The binder, a nanobody, covers a surface of helices, strands and loops on an HTH gntR-type domain-containing protein from Bacilli, where hydrophobic side chains lie among charged ones.

Target sequence: MKKYELISEEIRKRIGTAYYPEDQPIPDENSLAAEFQCSRMTMKRALDLLVAEGLLFRKKEATVHLL

Starting nanobody: QVQLVESGGGLVQAGGSLRLSCAASGSVSRIAYTGWYRQAPGKERELVAAINSSGSDTYYADSVKGRFTISRDNAKNTVYLQMNSLKPEDTAVYYCAARLRRSVKLYWGQGTQVTVSS

A model of the two together, with the target as the first chain:
């Protein structure tokens, strides 16, 4: 599996277990990229998979929020 | 499990208004956010507006800000999308969707057609 797919699967798991508080933004892309030790573009691609599924959405400042 | 039923679509002239309703039933106390999506032919589905269960947090896509308003009536388990100043480019099938807390499963309505004529 590619790195962005592995990261996407872990974040999906976190959403399903409420690792992130349900009514708050998840950490921003830069913070997540630092945590997962990947580039910002890799994290963006991982999060885009979850946005395409409808599990996340982006606000105007590129903050990703749980749906 | 949750069931969502959209209503309120139709044909309207540009500049007109419509109000869409999304009635929820089933495990409605578990809903975290409810969103309105739209999909025009040949385009990808896009999130238009979203609201959390308390109504304290809302989101709007840039293309609809100032024209559309999302709201909810928790006594009726219904989320509304008030669409004002409609444009032909707002023509699409509108879907409501909800995710339950502590779940990755999304529930979708059947969709309601909105057609805006020039």
């Amino acid at each position: 599996m590619k790195k962005y797919e592995l990261i996407s699967e872990e974040i999906r798991k976190r959403i399903g277990t409420a690792y992130y508080p349900e009514d708050q933004p998840i950490p921003d892309e830069n913070s997540l990229a630092a945590e997962f030790q990947c580039s910002r573009m890799t994290m963006k691609r991982a999060l885009d998979l979850l946005v395409a599924e409808g599990l996340l959405f982006r606000k105007k400042e590129a903050t990703v929020h749980l749906l | 499990q949750v069931q969502l039923v959209e209503s309120g679509g139709g044909l309207v002239q540009a500049g007109g208004s419509l109000r869409l309703s999304c009635a929820a039933s089933g495990s409605v106390s578990r809903i975290a956010y409810t969103g309105w999506y739209r999909q025009a032919p040949g385009k990808e589905r896009e999130l238009v507006a979203a609201i959390n269960s308390s109504g304290s947090d809302t989101y709007y896509a840039d293309s609809v800000k100032g024209r559309f308003t999302i709201s909810r009536d928790n006594a009726k388990n219904t989320v509304y999308l008030q669409m004002n100043s409609l444009k032909p480019e707002d023509t699409a099938v509108y879907y409501c969707a909800a995710r339950l807390r502590r779940s990755v499963k999304l529930y979708w309505g059947q969709g309601t057609q909105v057609t805006v004529s020039s």

Numbering runs sequentially along each chain, not by an antibody scheme. All structures and outcomes here are computed predictions, plausible but untested by experiment. Each trial makes one replacement in the parent sequence, meaning the best nanobody so far, and is compared with it.

## Trial 1: S103G

Q: What does S103G, in CDR3, do?

A: It is predicted to diminish binding. Serine only grazes target I15 and G16, but the glycine variant cannot be placed reliably, perhaps because the loop becomes too flexible.

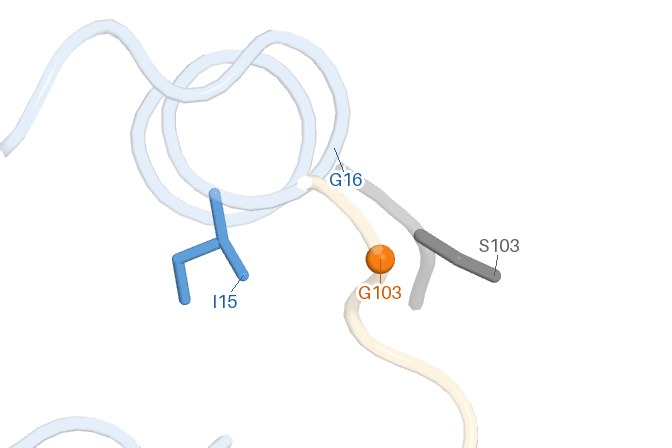
S103G laid onto the parent's pose near target I15 and G16, with the old side chain gray, the new residue orange and the target blue. The close-ups each come from a single predicted structure, whose polar contacts are dashed; the description keeps to bonds found in a majority of the models.

## Trial 2: Y33R

Q: How does Y33R fare in CDR1?

A: It is predicted to boost binding greatly. Arginine keeps tyrosine's packing against target F57 and L67 and adds a hydrogen bond to the target's L66 backbone, probably helped by its long, flexible reach. Y33R joins the parent sequence.

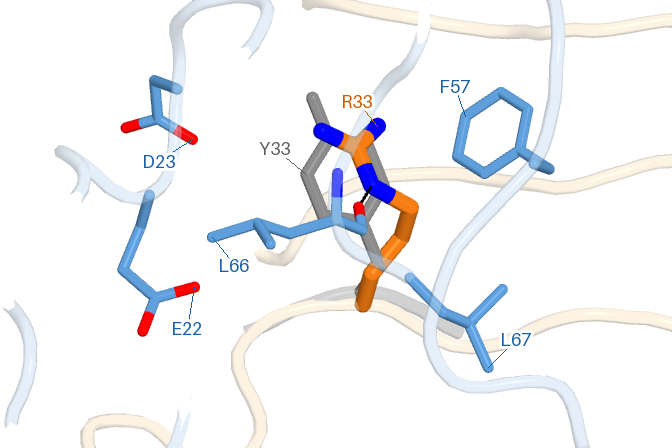
Y33R beside target E22, D23, F57, L66 and L67.

## Trial 3: D57S

Q: What follows from D57S in CDR2?

A: The variant is predicted to bind more weakly. Aspartate forms a salt bridge with target K59, which the shorter, neutral serine hardly reaches.

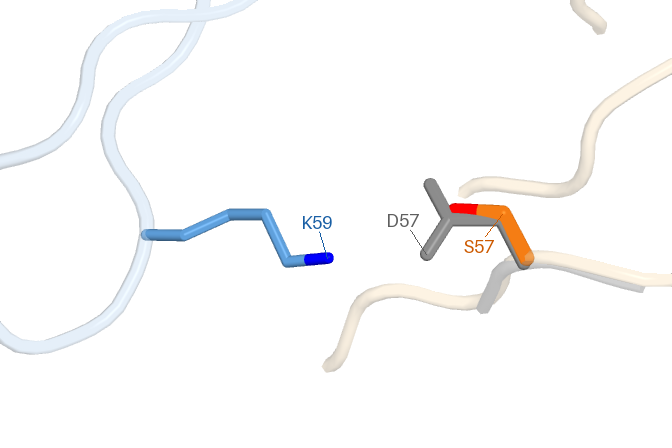
D57S with target K59.

## Trial 4: L106N

Q: What happens when L106N makes a CDR3 side chain polar?

A: Weaker binding is predicted. Leucine rests against target G54 and L55, whereas asparagine hydrogen-bonds to the backbone of target E53 and G54. These bonds apparently do not repay the lost hydrophobic packing.

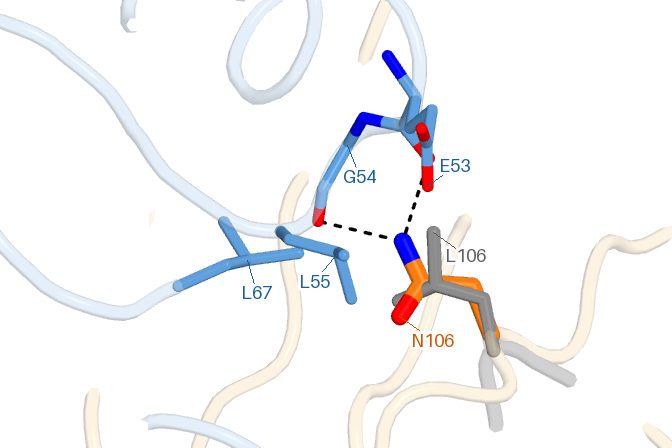
L106N near target E53, G54, L55 and L67.

## Trial 5: K105E

Q: What does the charge reversal K105E do in CDR3?

A: The variant is predicted to bind far more tightly. Neither side chain makes lasting contact with the target, although binder R99 gains packing against target L55. The contacts explain little; glutamate may steady this arginine-rich loop by offsetting its charge. The parent sequence now carries Y33R and K105E.

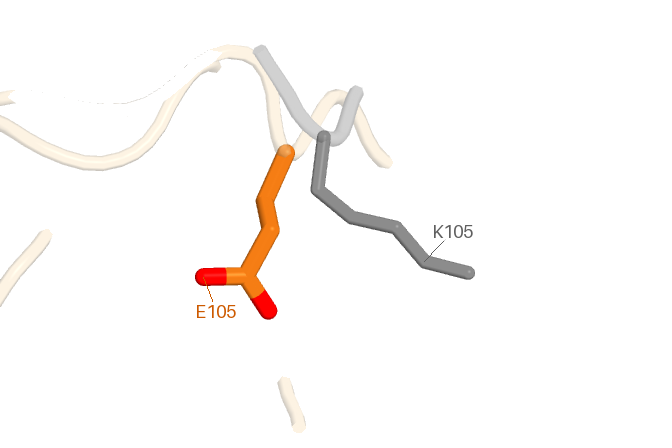
K105E, with no target residue near enough to draw.

## Trial 6: R99L

Q: How does R99L, also in CDR3, turn out?

A: It is predicted to diminish binding sharply. Arginine forms a salt bridge with target E22, lies against target L55 and L67, and hydrogen-bonds to the latter's backbone. Leucine can supply neither polar interaction, and the variant's placement becomes uncertain.

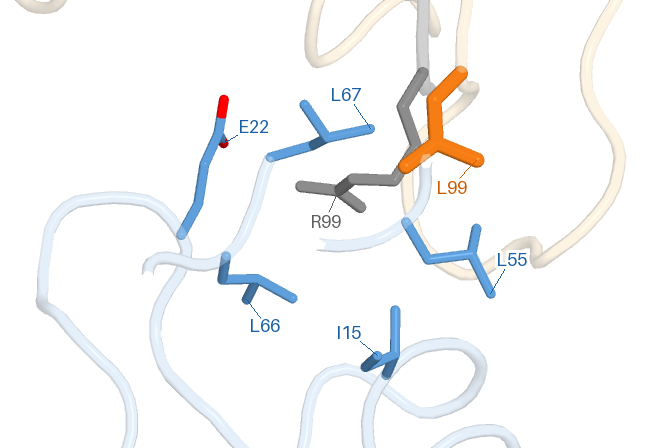
R99L among target I15, E22, L55, L66 and L67.

## Trial 7: R33A

Q: What comes of R33A in CDR1?

A: Much weaker binding is predicted. Alanine still meets target L67, but loses arginine's packing against target F57 and its hydrogen bond to the target's L66 backbone.

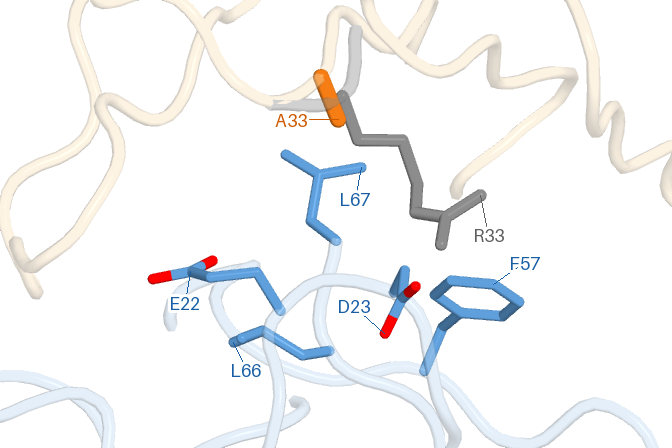
R33A facing target F57, L66 and L67.

## Trial 8: R102P

Q: What is the effect of R102P in CDR3?

A: The variant is predicted to bind far more weakly. Contact with target A18 survives, but the backbone hydrogen bond to target E22 disappears. Proline lacks an amide hydrogen and restricts loop shape, either of which could explain this.

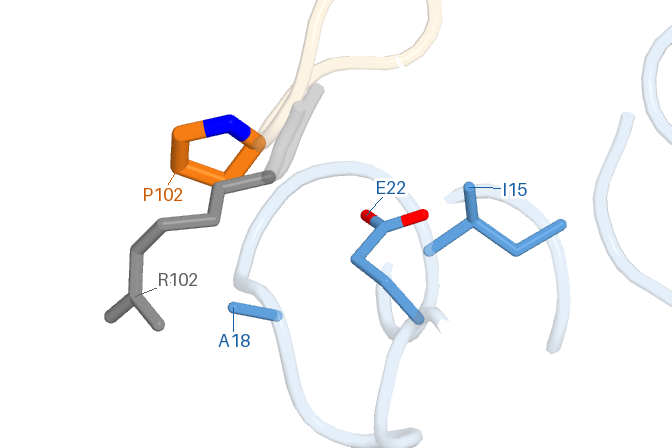
R102P near target I15, A18 and E22.

## Trial 9: Y59R

Q: How does CDR2 respond to Y59R?

A: This replacement is predicted to diminish binding greatly. Tyrosine lies against target F57 and K59; arginine keeps F57 but trades K59 for packing and a hydrogen bond with target H65. Binder D57 loses its salt bridge, and binder R33 leaves target F57. New contacts from binder R33 and Y37 apparently cannot compensate.

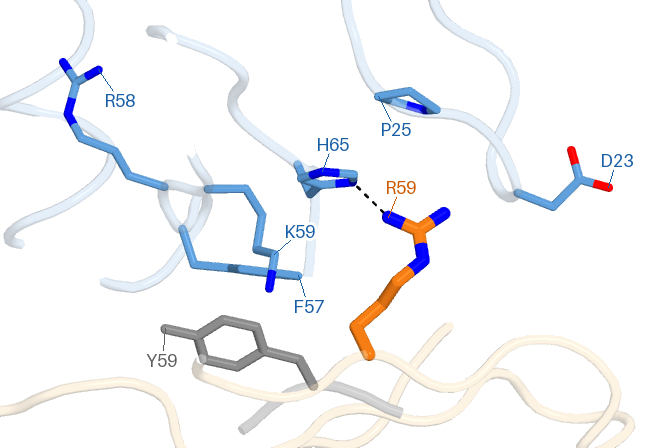
Y59R with target F57, R58, K59 and H65.

## Trial 10: Y59G

Q: And Y59G, which leaves no side chain there?

A: Binding is again predicted to be much weaker. Glycine only brushes target F57 and loses the packing against target K59. Binder A50 and T58 pick up contacts with these residues, but binder R33 slips off F57, suggesting that tyrosine also helps position the nanobody.

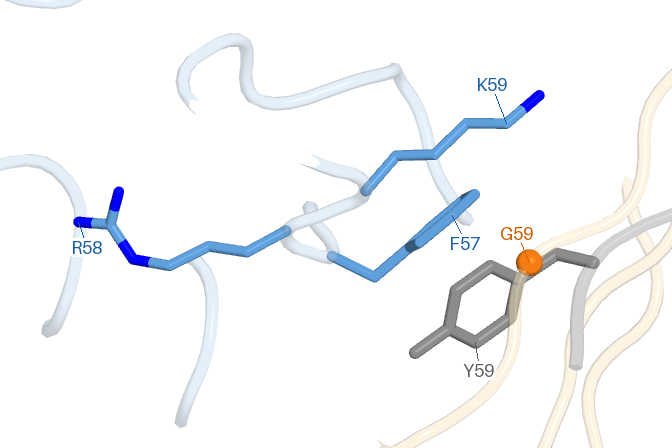
Y59G beside target F57, R58 and K59.

## Trial 11: R33F

Q: What happens when R33F puts a ring back at this CDR1 position?

A: It is predicted to diminish binding steeply. Phenylalanine preserves the packing against target F57 and L67 but cannot hydrogen-bond to the target's L66 backbone. Binder R45 also loses its bond to the target's A52 backbone, and binder R99 its contact with target L55. Bulk alone seems insufficient here.

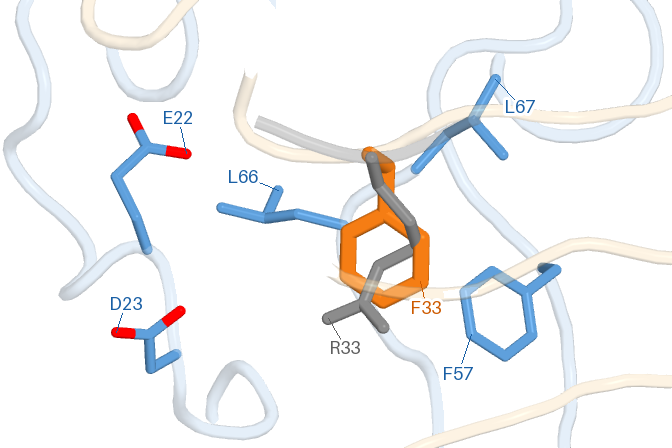
R33F next to target F57, L66 and L67.

## Trial 12: S103G

Q: What does S103G do with Y33R and K105E present?

A: The variant is predicted to bind much more weakly. Serine and glycine both just skim target I15 and G16, but binder R99 loses contact with target L55, and binder R102 its backbone bond to target E22. A looser CDR3 would fit both trials of this replacement.

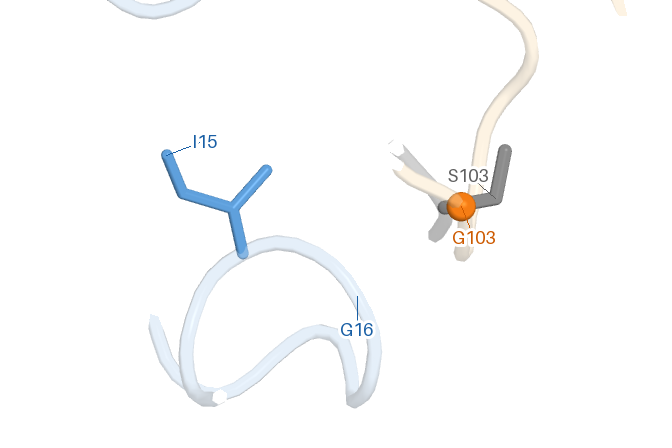
S103G near target I15 and G16.

## Trial 13: R102H

Q: How does R102H compare in CDR3?

A: Predicted binding is essentially unchanged, and the parent sequence keeps arginine. Histidine retains the contact with target A18 and the backbone bond to target E22, and also leans against E22. Together with R102P, this suggests that the backbone matters more here than the charge.

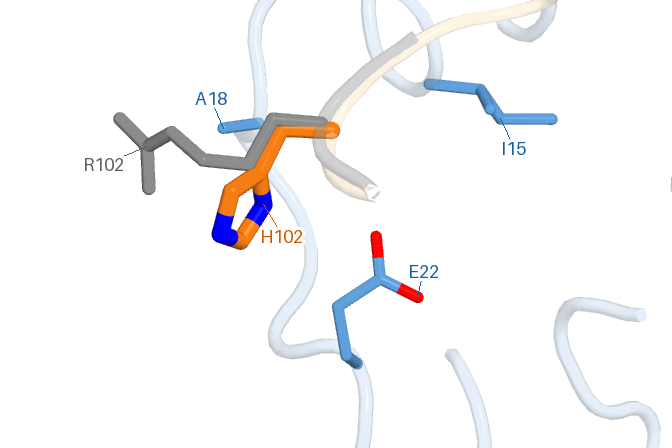
R102H with target I15, A18 and E22.

## Trial 14: V104P

Q: What about V104P, further along CDR3?

A: It is predicted to diminish binding heavily. Valine nestles against target R12, I15 and L55, while proline meets R12 and G16, leaving the hydrophobic pair. Binder R102 also loses its backbone bond to target E22. New contacts from binder Y37 to target G54 and L67 seem a poor exchange.

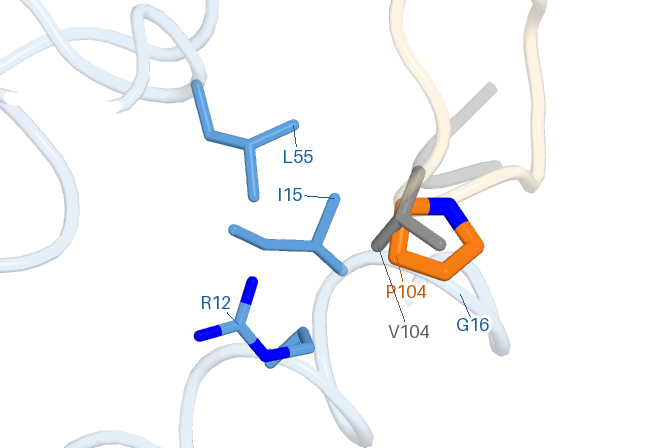
V104P among target R12, I15, G16 and L55.

## Trial 15: A32F

Q: What results from A32F in CDR1?

A: Far weaker binding is predicted. Alanine scarcely reaches target E22, and with phenylalanine no dependable binding arrangement emerges. The ring may lack room, though the contacts do not establish this.

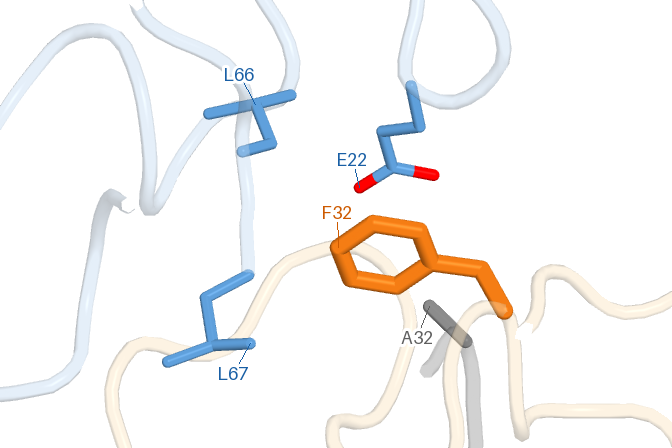
A32F near target E22, L66 and L67.

## Trial 16: Y59K

Q: What does Y59K do in CDR2?

A: The variant is predicted to bind far more weakly. Like arginine, lysine keeps target F57 but shifts from target K59 to H65. The salt bridge of binder D57 and the packing of binder R33 against target F57 are lost, despite new contacts elsewhere. Repulsion from target K59 may contribute, but the missing tyrosine ring is common to every replacement here.

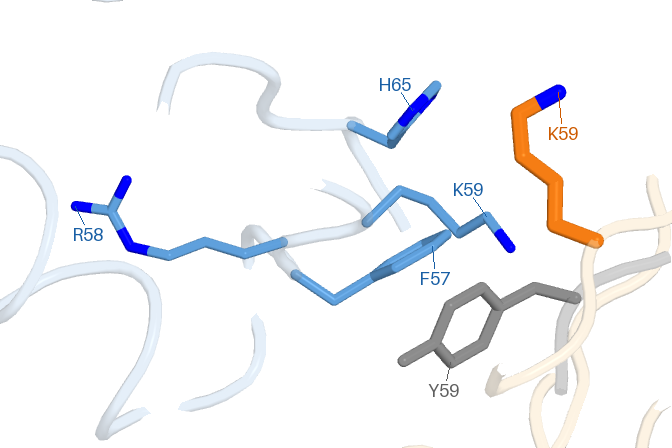
Y59K beside target F57, R58, K59 and H65.

## The resulting design

The best design carries Y33R and K105E and is predicted to bind far more tightly than the starting nanobody.

Final sequence: QVQLVESGGGLVQAGGSLRLSCAASGSVSRIARTGWYRQAPGKERELVAAINSSGSDTYYADSVKGRFTISRDNAKNTVYLQMNSLKPEDTAVYYCAARLRRSVELYWGQGTQVTVSS

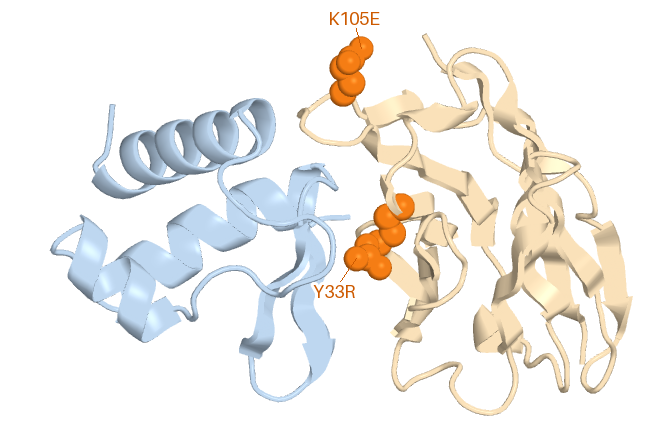
The final complex, with the target pale blue, the binder pale orange, and Y33R and K105E as orange spheres.

## What this target wants

The predictions favor covering target L55, F57 and L67 while satisfying nearby polar groups. Arginines at binder positions 33 and 99 do both, packing with their long side chains and hydrogen-bonding to the target backbone, with R99 also pairing with target E22. In CDR2, they favor tyrosine at 59 against target F57 and K59, and aspartate at 57 opposite that lysine.

In CDR3, the preferences are hydrophobic side chains at 104 and 106, a backbone at 102 that can bond to target E22, and glutamate over lysine at 105, even without direct contact. The predictions argue against proline at binder 102 or 104, glycine at 103, a bulky ring at 32, and glycine or a positive charge at 59.